# Editing a nanobody against a TonB C-terminal domain-containing protein

The target was a TonB C-terminal domain-containing protein from Acetobacteraceae.

Target sequence: MNAFFAKRGYVVLGCVLISACSPSPQVSAAGAGFTKSERVSGPNPYYPFEALKNGESAKVMLKVDVDRSGHPHNCRVDHSSNVHFNASALQFCQKSEFKAATMNGAAVEDVGRDFPVNYSSD

Starting nanobody, numbered sequentially along the chain: QVQLVESGGGLVQPGGSLRLSCAASGSISSVNYMGWYRQAPGKQRELVAHITSDGNADYADSVKGRFTISRDNAKNTVYLQMNSLKPEDTAVYYCNEMKAESPGNRFRLRRGADSWGQGTQVTVSS

In silico complex, binder last:
């Protein structure tokens, strides 16, 4: 009864199990894979007083590690156009809460995530 | 827009005290900074102190330890307590609003009023 449907070499094994054949395009089109962490809440950064008084602005690039619960760790300056803003940017990062990164819908750590903080005043 | 009216200035001797008031004609956004500025004759207007809606204050170095900014949100009023006044504090004092916008990780402050009020004169002279 099942002997003729045992086309194992035909249906199941030959084409689908080939690790070199990648049906990856169809899976990536479905939106599977990595979703990076995203900031969802926290206080605004402060504008440094002397910088505001002097009309200074900045672009501060931080790096941060976001754990599986969405908490930031290791906020650190990668590059800054004006060091007077670095302390404010670091505090903003440290007080932020994130939606955790996901891999295929499961929460994962997001290490070395870029976290830009930009300041301007009129 | 909200209108701001300064008061409480006057003539005092060195070492004296004054308390300035900044009354708003309407509600002030809870996220905005409020600031005191001053302009001495022939000089540029300068920021002296600011306070956030949460009550966090900061000051210019020239007034730190002598001036205290405070905010009464229920009265829509900002105060500047000025102690140990010096002749160098002689100026017209103005208040203004700094509107805070935070789209994403961009933090922007903008002056809220396009024009300044009349201000309040503070004169420190023996």
């Amino acid at each position: 009864m099942n002997a003729f449907f045992a086309k194992r070499g035909y249906v199941v094994l030959g084409c689908v199990l080939i690790s070199a054949c990648s049906p990856s395009p169809q899976v990536s089109a479905a939106g599977a894979g990595f979703t990076k962490s995203e900031r969802v809440s926290g206080p605004n950064p402060y504008y440094p007083f002397e910088a505001l008084k002097n009309g200074e602005s900045a672009k501060v690039m931080l790096k941060v590690d976001v754990d599986r619960s969405g908490h930031p760790h290791n906020c650190r300056v990668d590059h800054s156009s004006n060091v007077h803003f670095n302390a404010s940017a670091l505090q903003f990062c440290q007080k932020s809460e994130f939606k955790a990164a996901t891999m295929n819908g499961a929460a994962v750590e997001d290490v070395g995530r870029d976290f830009p903080v930009n300041y301007s005043s009129d | 827009q909200v209108q701001l009216v300064e008061s409480g200035g006057g003539l005092v001797q060195p070492g004296g005290s004054l308390r300035l008031s900044c009354a708003a004609s309407g509600s002030i956004s809870s996220v905005n900074y409020m600031g005191w500025y001053r302009q001495a004759p022939g000089k540029q207007r300068e920021l002296v102190a600011h306070i956030t809606s949460d009550g966090n204050a900061d000051y210019a170095d020239s007034v730190k330890g002598r001036f205290t900014i405070s905010r009464d949100n229920a009265k829509n009023t900002v105060y500047l307590q000025m102690n140990s006044l010096k002749p160098e504090d002689t100026a017209v004092y103005y208040c203004n609003e700094m509107k805070a916008e935070s789209p994403g990780n961009r933090f922007r402050l903008r002056r809220g009023a396009d024009s300044w009020g009349q201000g309040t004169q503070v004169t420190v002279s023996s």

All structures and outcomes here were computed predictions, not measurements.

## R106F and G112N

With R106F and G112N in its CDR3 loop, the nanobody was expected to be a stronger binder and became the current lead. R106 had only grazed target N118, whereas the phenylalanine ring rested against it. Position 112 made no lasting contact before or after, and binder N105 lost its packing against target F115. The ring may have helped, but neither edit was tested alone.

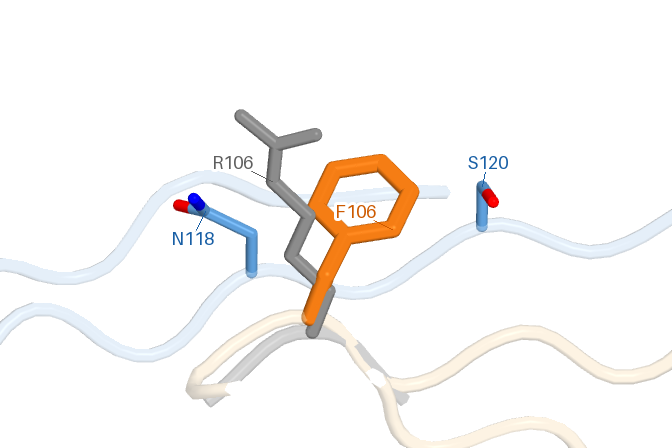
R106F beside target N118 and S120, with the old side chain in gray, the new one in orange and target residues in blue. Throughout, dashed lines are the polar contacts of just the one model drawn; the discussion ignores those that don't recur across predictions.

## S102A and F107L

S102A and F107L were together expected to enhance affinity, and both were kept. Alanine replaced a hydrogen bond to target N44 with simple packing. Leucine preserved the backbone hydrogen bonds to target N118 and S120 and still nestled against target P45, Y47 and Y119, while trading target N44 for Y46. Its flexible, nonpolar side chain plausibly suited this cluster of rings. Binder N105 also shifted its packing from target P116 to F92 and F115.

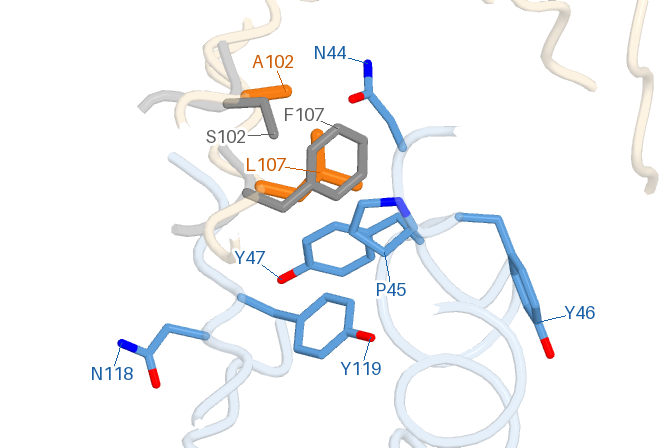
F107L and S102A with target N44, P45, Y46, Y47, N118 and Y119.

## Y59H, N105P and R111M

The variant carrying Y59H, N105P and R111M was expected to be a much weaker binder and was dropped. Proline gave up N105's hydrogen bond to the backbone of target P116 and its contact with target F115. Having no hydrogen bond donor, it was a likely source of the damage. Position 59 still only brushed target F49, and M111 lost a faint contact with target D122.

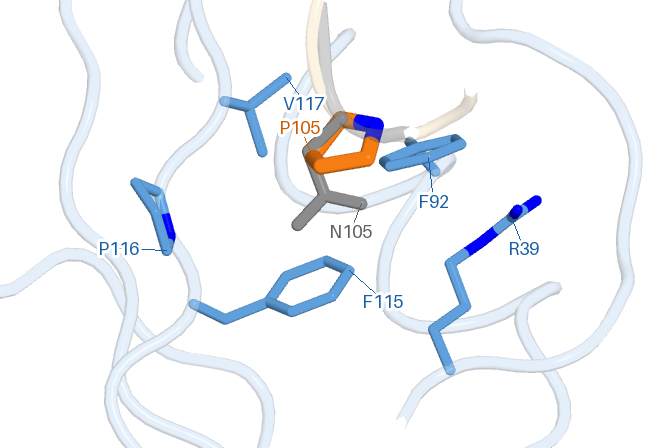
N105P with target R39, F92, F115, P116 and V117.

## Y59L and M98K

Combining Y59L with M98K was expected to enhance affinity, and this variant became the current lead. L59 stayed at the margin of target F49, and K98 lay against target L52 as methionine had. Binder Y33 gained contact with target L52, but binder E46 lost its salt bridge to target K53, and binder L47 let go of target L52 and K53. These contacts did not readily explain the gain.

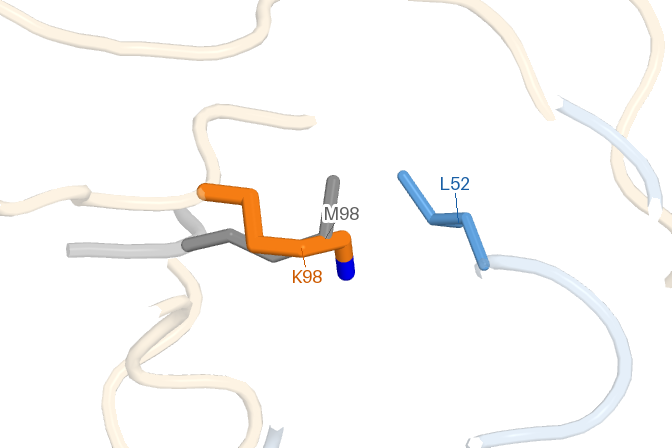
M98K beside target L52.

## Y33H, D58N and L107I

Y33H, D58N and L107I were expected to reduce affinity sharply, so the current lead stood. H33 kept the hydrogen bond to the backbone of target Y47 but no longer reached target L52. I107 retained its backbone bonds but lost target Y46 and Y47, perhaps because isoleucine branches closer to the backbone than leucine does. Position 58 still lay against target F49, although binder A60 no longer did.

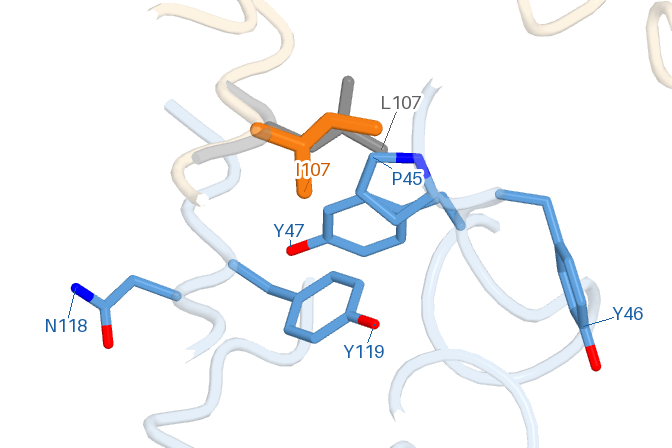
L107I with target P45, Y46, Y47, N118 and Y119.

## Y33R, D54Y and L59Q

With Y33R, D54Y and L59Q, the nanobody was expected to be a far weaker binder, and the edits were discarded. R33 still touched target L52 but lost both the packing and the hydrogen bond with target Y47. Y54 spread across target P43, N44, Y46 and Q91, where aspartate had made little contact, and Q59 remained peripheral. Binder L109 also lost target L52, and binder D61 approached the similarly negative target E50. The new tyrosine's contacts apparently could not compensate.

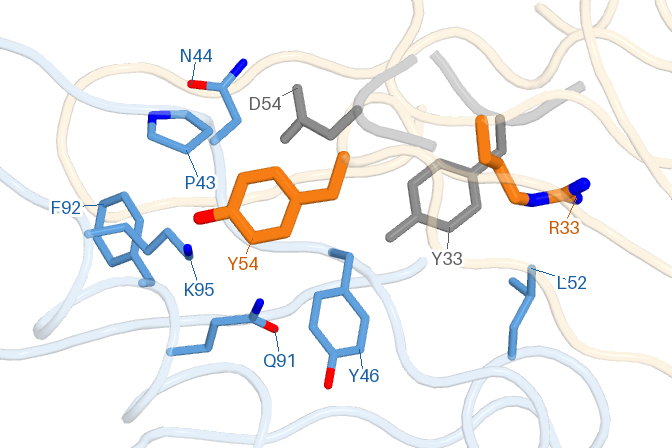
D54Y and Y33R near target P43, N44, Y46, L52 and Q91, with the old binder overlaid on the new pose.

## A102Y and L109E

A102Y and L109E were expected to reduce affinity greatly and were not kept. The variant could not be placed reliably on the target, so its contacts were unknown. In the current lead, A102 sat against target N44, and L109 against target Y47 and L52. A charge in that nonpolar patch could have been costly, as could a bulky ring at 102.

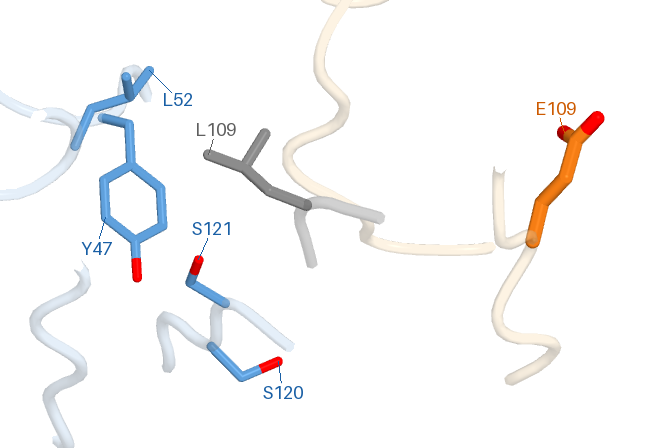
L109E near target Y47, L52, S120 and S121, with the variant overlaid on the earlier design's pose.

## D54Q and N105Y

The D54Q and N105Y variant was expected to be a weaker binder and was set aside. Q54 reached further than aspartate, meeting target P43 and hydrogen bonding to the backbone of target N44. Y105 lay against target R39, F115 and P116 and hydrogen bonded to target R113. However, it lost target F92 and the hydrogen bond to the backbone of target P116, which may have mattered more than the additions.

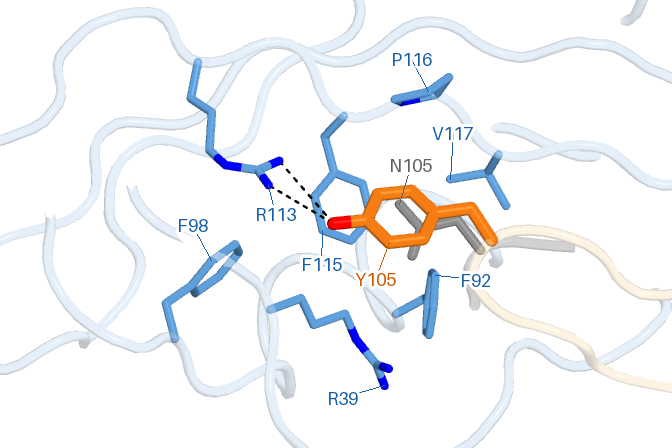
N105Y among target R39, F92, R113, F115 and P116.

## D54S, N105K and L107I

Together, D54S, N105K and L107I were expected to reduce affinity substantially, leaving the current lead in place. The nanobody shifted on the target, and S54 made no lasting contact. K105 and I107 lost their packing and their backbone bonds to the target strand at N118 and S120, while binder L109 lost its backbone bond to target D122. This loosening of CDR3 probably explained the decline.

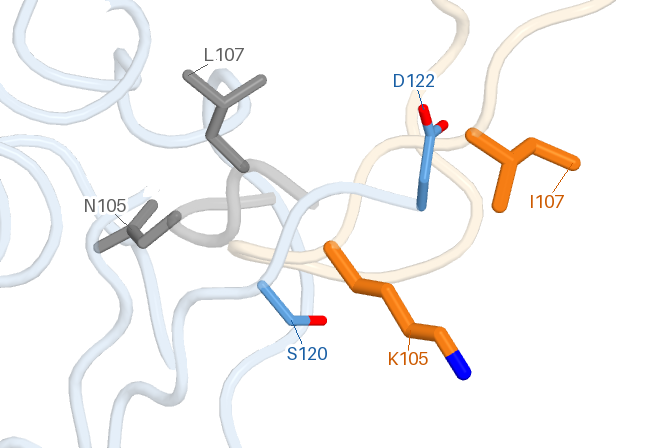
L107I and N105K near target S120 and D122, with the old binder overlaid on the new pose.

## F106I and L107V

F106I and L107V gave a variant that was expected to be a weaker binder, and neither was retained. In the current lead, F106 covered target N118, Y119 and S120, whereas isoleucine only skimmed target N118. The shorter V107 kept its backbone bonds but fell short of target Y46. Binder Y33 and L109 also lost target L52, suggesting a looser fit overall.

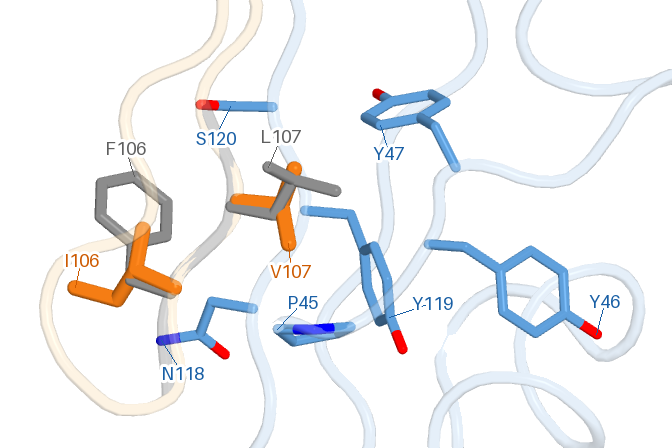
L107V and F106I with target P45, Y46, Y47, N118, Y119 and S120.

## N105F, F106Y and N112R

N105F, F106Y and N112R were expected to reduce affinity markedly and were dropped. F105 added packing against target R39 and P116, but its ring could not supply asparagine's hydrogen bond to the backbone of target P116. Y106 gained a hydrogen bond to target S120 while losing target Y119, and R112 just reached target D122. Again, extra bulk at 105 seemed a poor substitute for a well-placed amide.

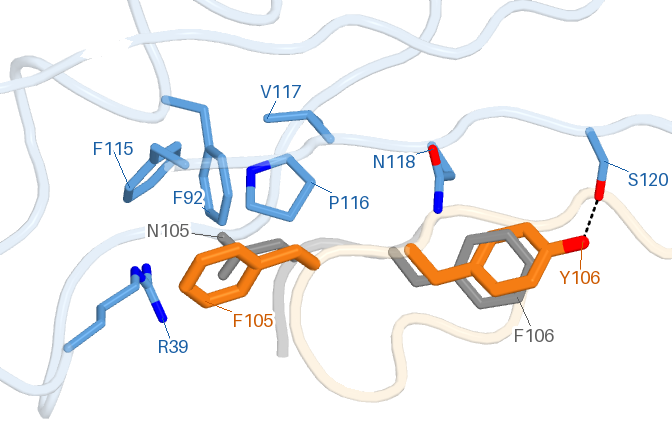
N105F and F106Y with target R39, F92, F115, P116, N118 and S120.

## Y33F and L109W

The variant with Y33F and L109W was expected to be a much weaker binder and did not replace the current lead. F33 still sat against target Y47 and L52, but without a hydroxyl it lost the hydrogen bond to the backbone of target Y47. W109 kept its backbone bonds and its contact with target Y47 but lost target L52, possibly because the large ring fitted poorly. Either loss could have contributed.

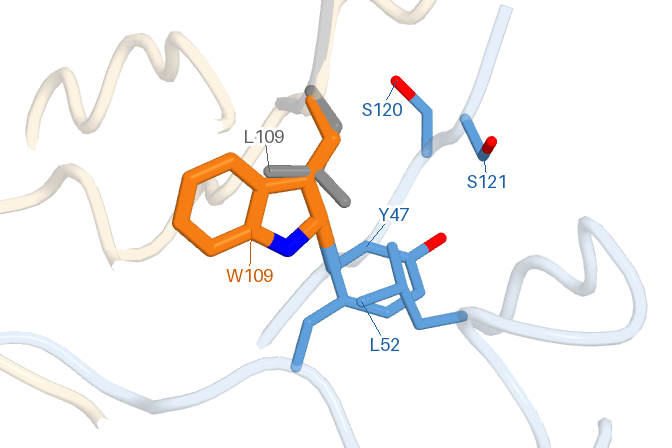
L109W with target Y47, L52, S120 and S121.

## N56I, F106R and R111S

N56I, F106R and R111S were expected to enhance affinity, and all three entered the current lead. R111 had touched target S121 and hydrogen bonded to the backbone of target L52. Serine instead bonded to target D122 through both its backbone and its side chain. I56 offered a more nonpolar surface to target Y46, which asparagine had also contacted. Binder E46 and L47 regained target K53, although binder Y33 lost target L52 and binder D61 neared target E50.

Restoring R106 left only a glancing contact with target N118, so the phenylalanine's packing appeared dispensable in this combination.

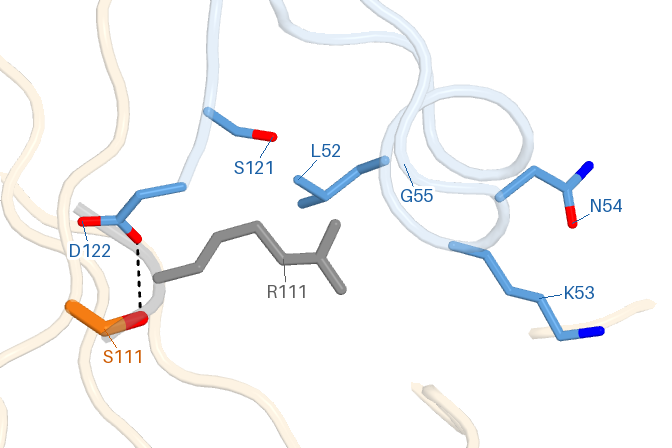
R111S with target L52, K53, S121 and D122.

## D58L and K98E

Pairing D58L with K98E was expected to reduce affinity severely, and both were discarded. No dependable binding arrangement emerged. In the current lead, D58 lay against target F49, while K98 touched target L52 and formed a salt bridge with target D122. Glutamate may have turned that attraction into repulsion, though the leucine's role could not be separated.

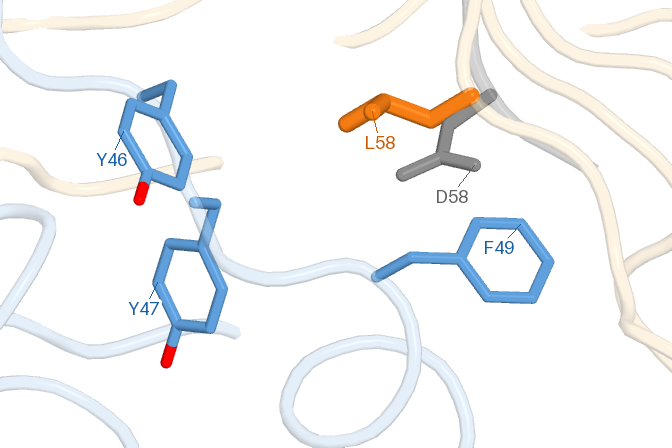
D58L with target Y46, Y47 and F49.

## R106Y and L107V

With R106Y and L107V, the nanobody was expected to be a far weaker binder, so the current lead stayed. Y106 settled against target N118 and S120, hydrogen bonding to the latter, but V107 lost target Y46 and Y119. Binder R110 gained a salt bridge to target D122, while binder E46 and L47 lost target K53. Valine again seemed too short to replace leucine.

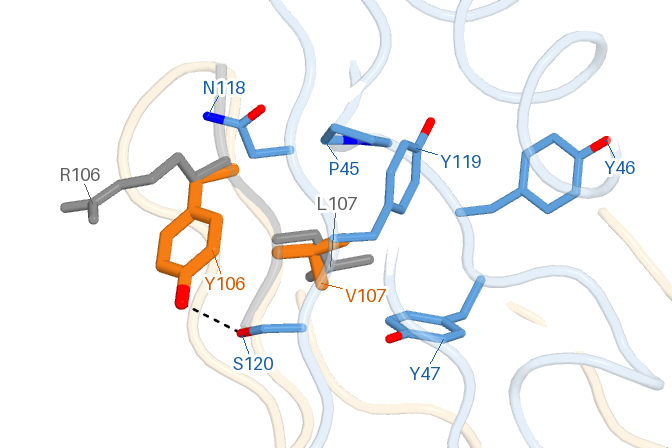
L107V and R106Y with target P45, Y46, Y47, N118, Y119 and S120.

## What this target wants from a binder

The best design carried N56I, Y59L, M98K, S102A, F107L, R111S and G112N, with position 106 back at its original arginine. It had a confidently predicted interface and was expected to be a much stronger binder than the starting nanobody.

Final sequence: QVQLVESGGGLVQPGGSLRLSCAASGSISSVNYMGWYRQAPGKQRELVAHITSDGIADLADSVKGRFTISRDNAKNTVYLQMNSLKPEDTAVYYCNEKKAEAPGNRLRLRSNADSWGQGTQVTVSS

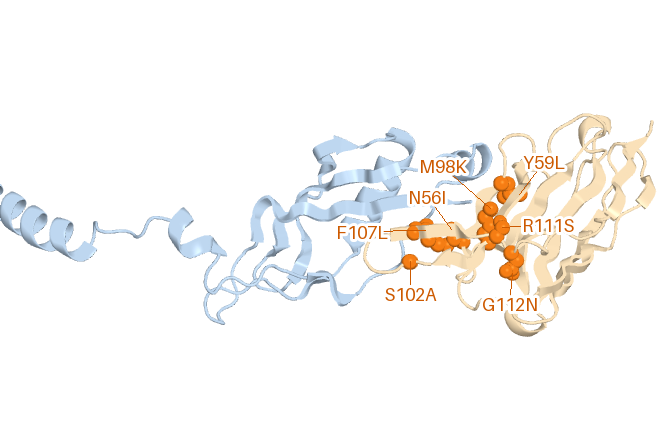
The whole final complex, with the target in pale blue, the binder in pale orange and side chains that differ from the start as orange spheres.

The predictions favored a CDR3 running alongside the target strand, with binder positions 105, 107 and 109 making backbone hydrogen bonds to target N118, S120 and D122. Because edits always came in groups, the side-chain preferences remained inferences. Asparagine suited 105, where it bonded to the backbone of target P116. Leucine suited both 107, among target P45, Y46, Y47 and Y119, and 109, against target Y47 and L52.

Around that core, the predictions favored tyrosine at binder position 33 for its ring and hydroxyl, lysine at 98 and serine at 111 beside target D122, a small residue at 102, and isoleucine at 56 against target Y46. Binder L47, H50, D58 and A60 covered target F49.

They disfavored variants that replaced binder Y33 or N105, put isoleucine or valine at 107, introduced glutamate at 98 or 109, or enlarged 109 to tryptophan. Extra aromatic contacts did not rescue designs that had given up core hydrogen bonds or packing.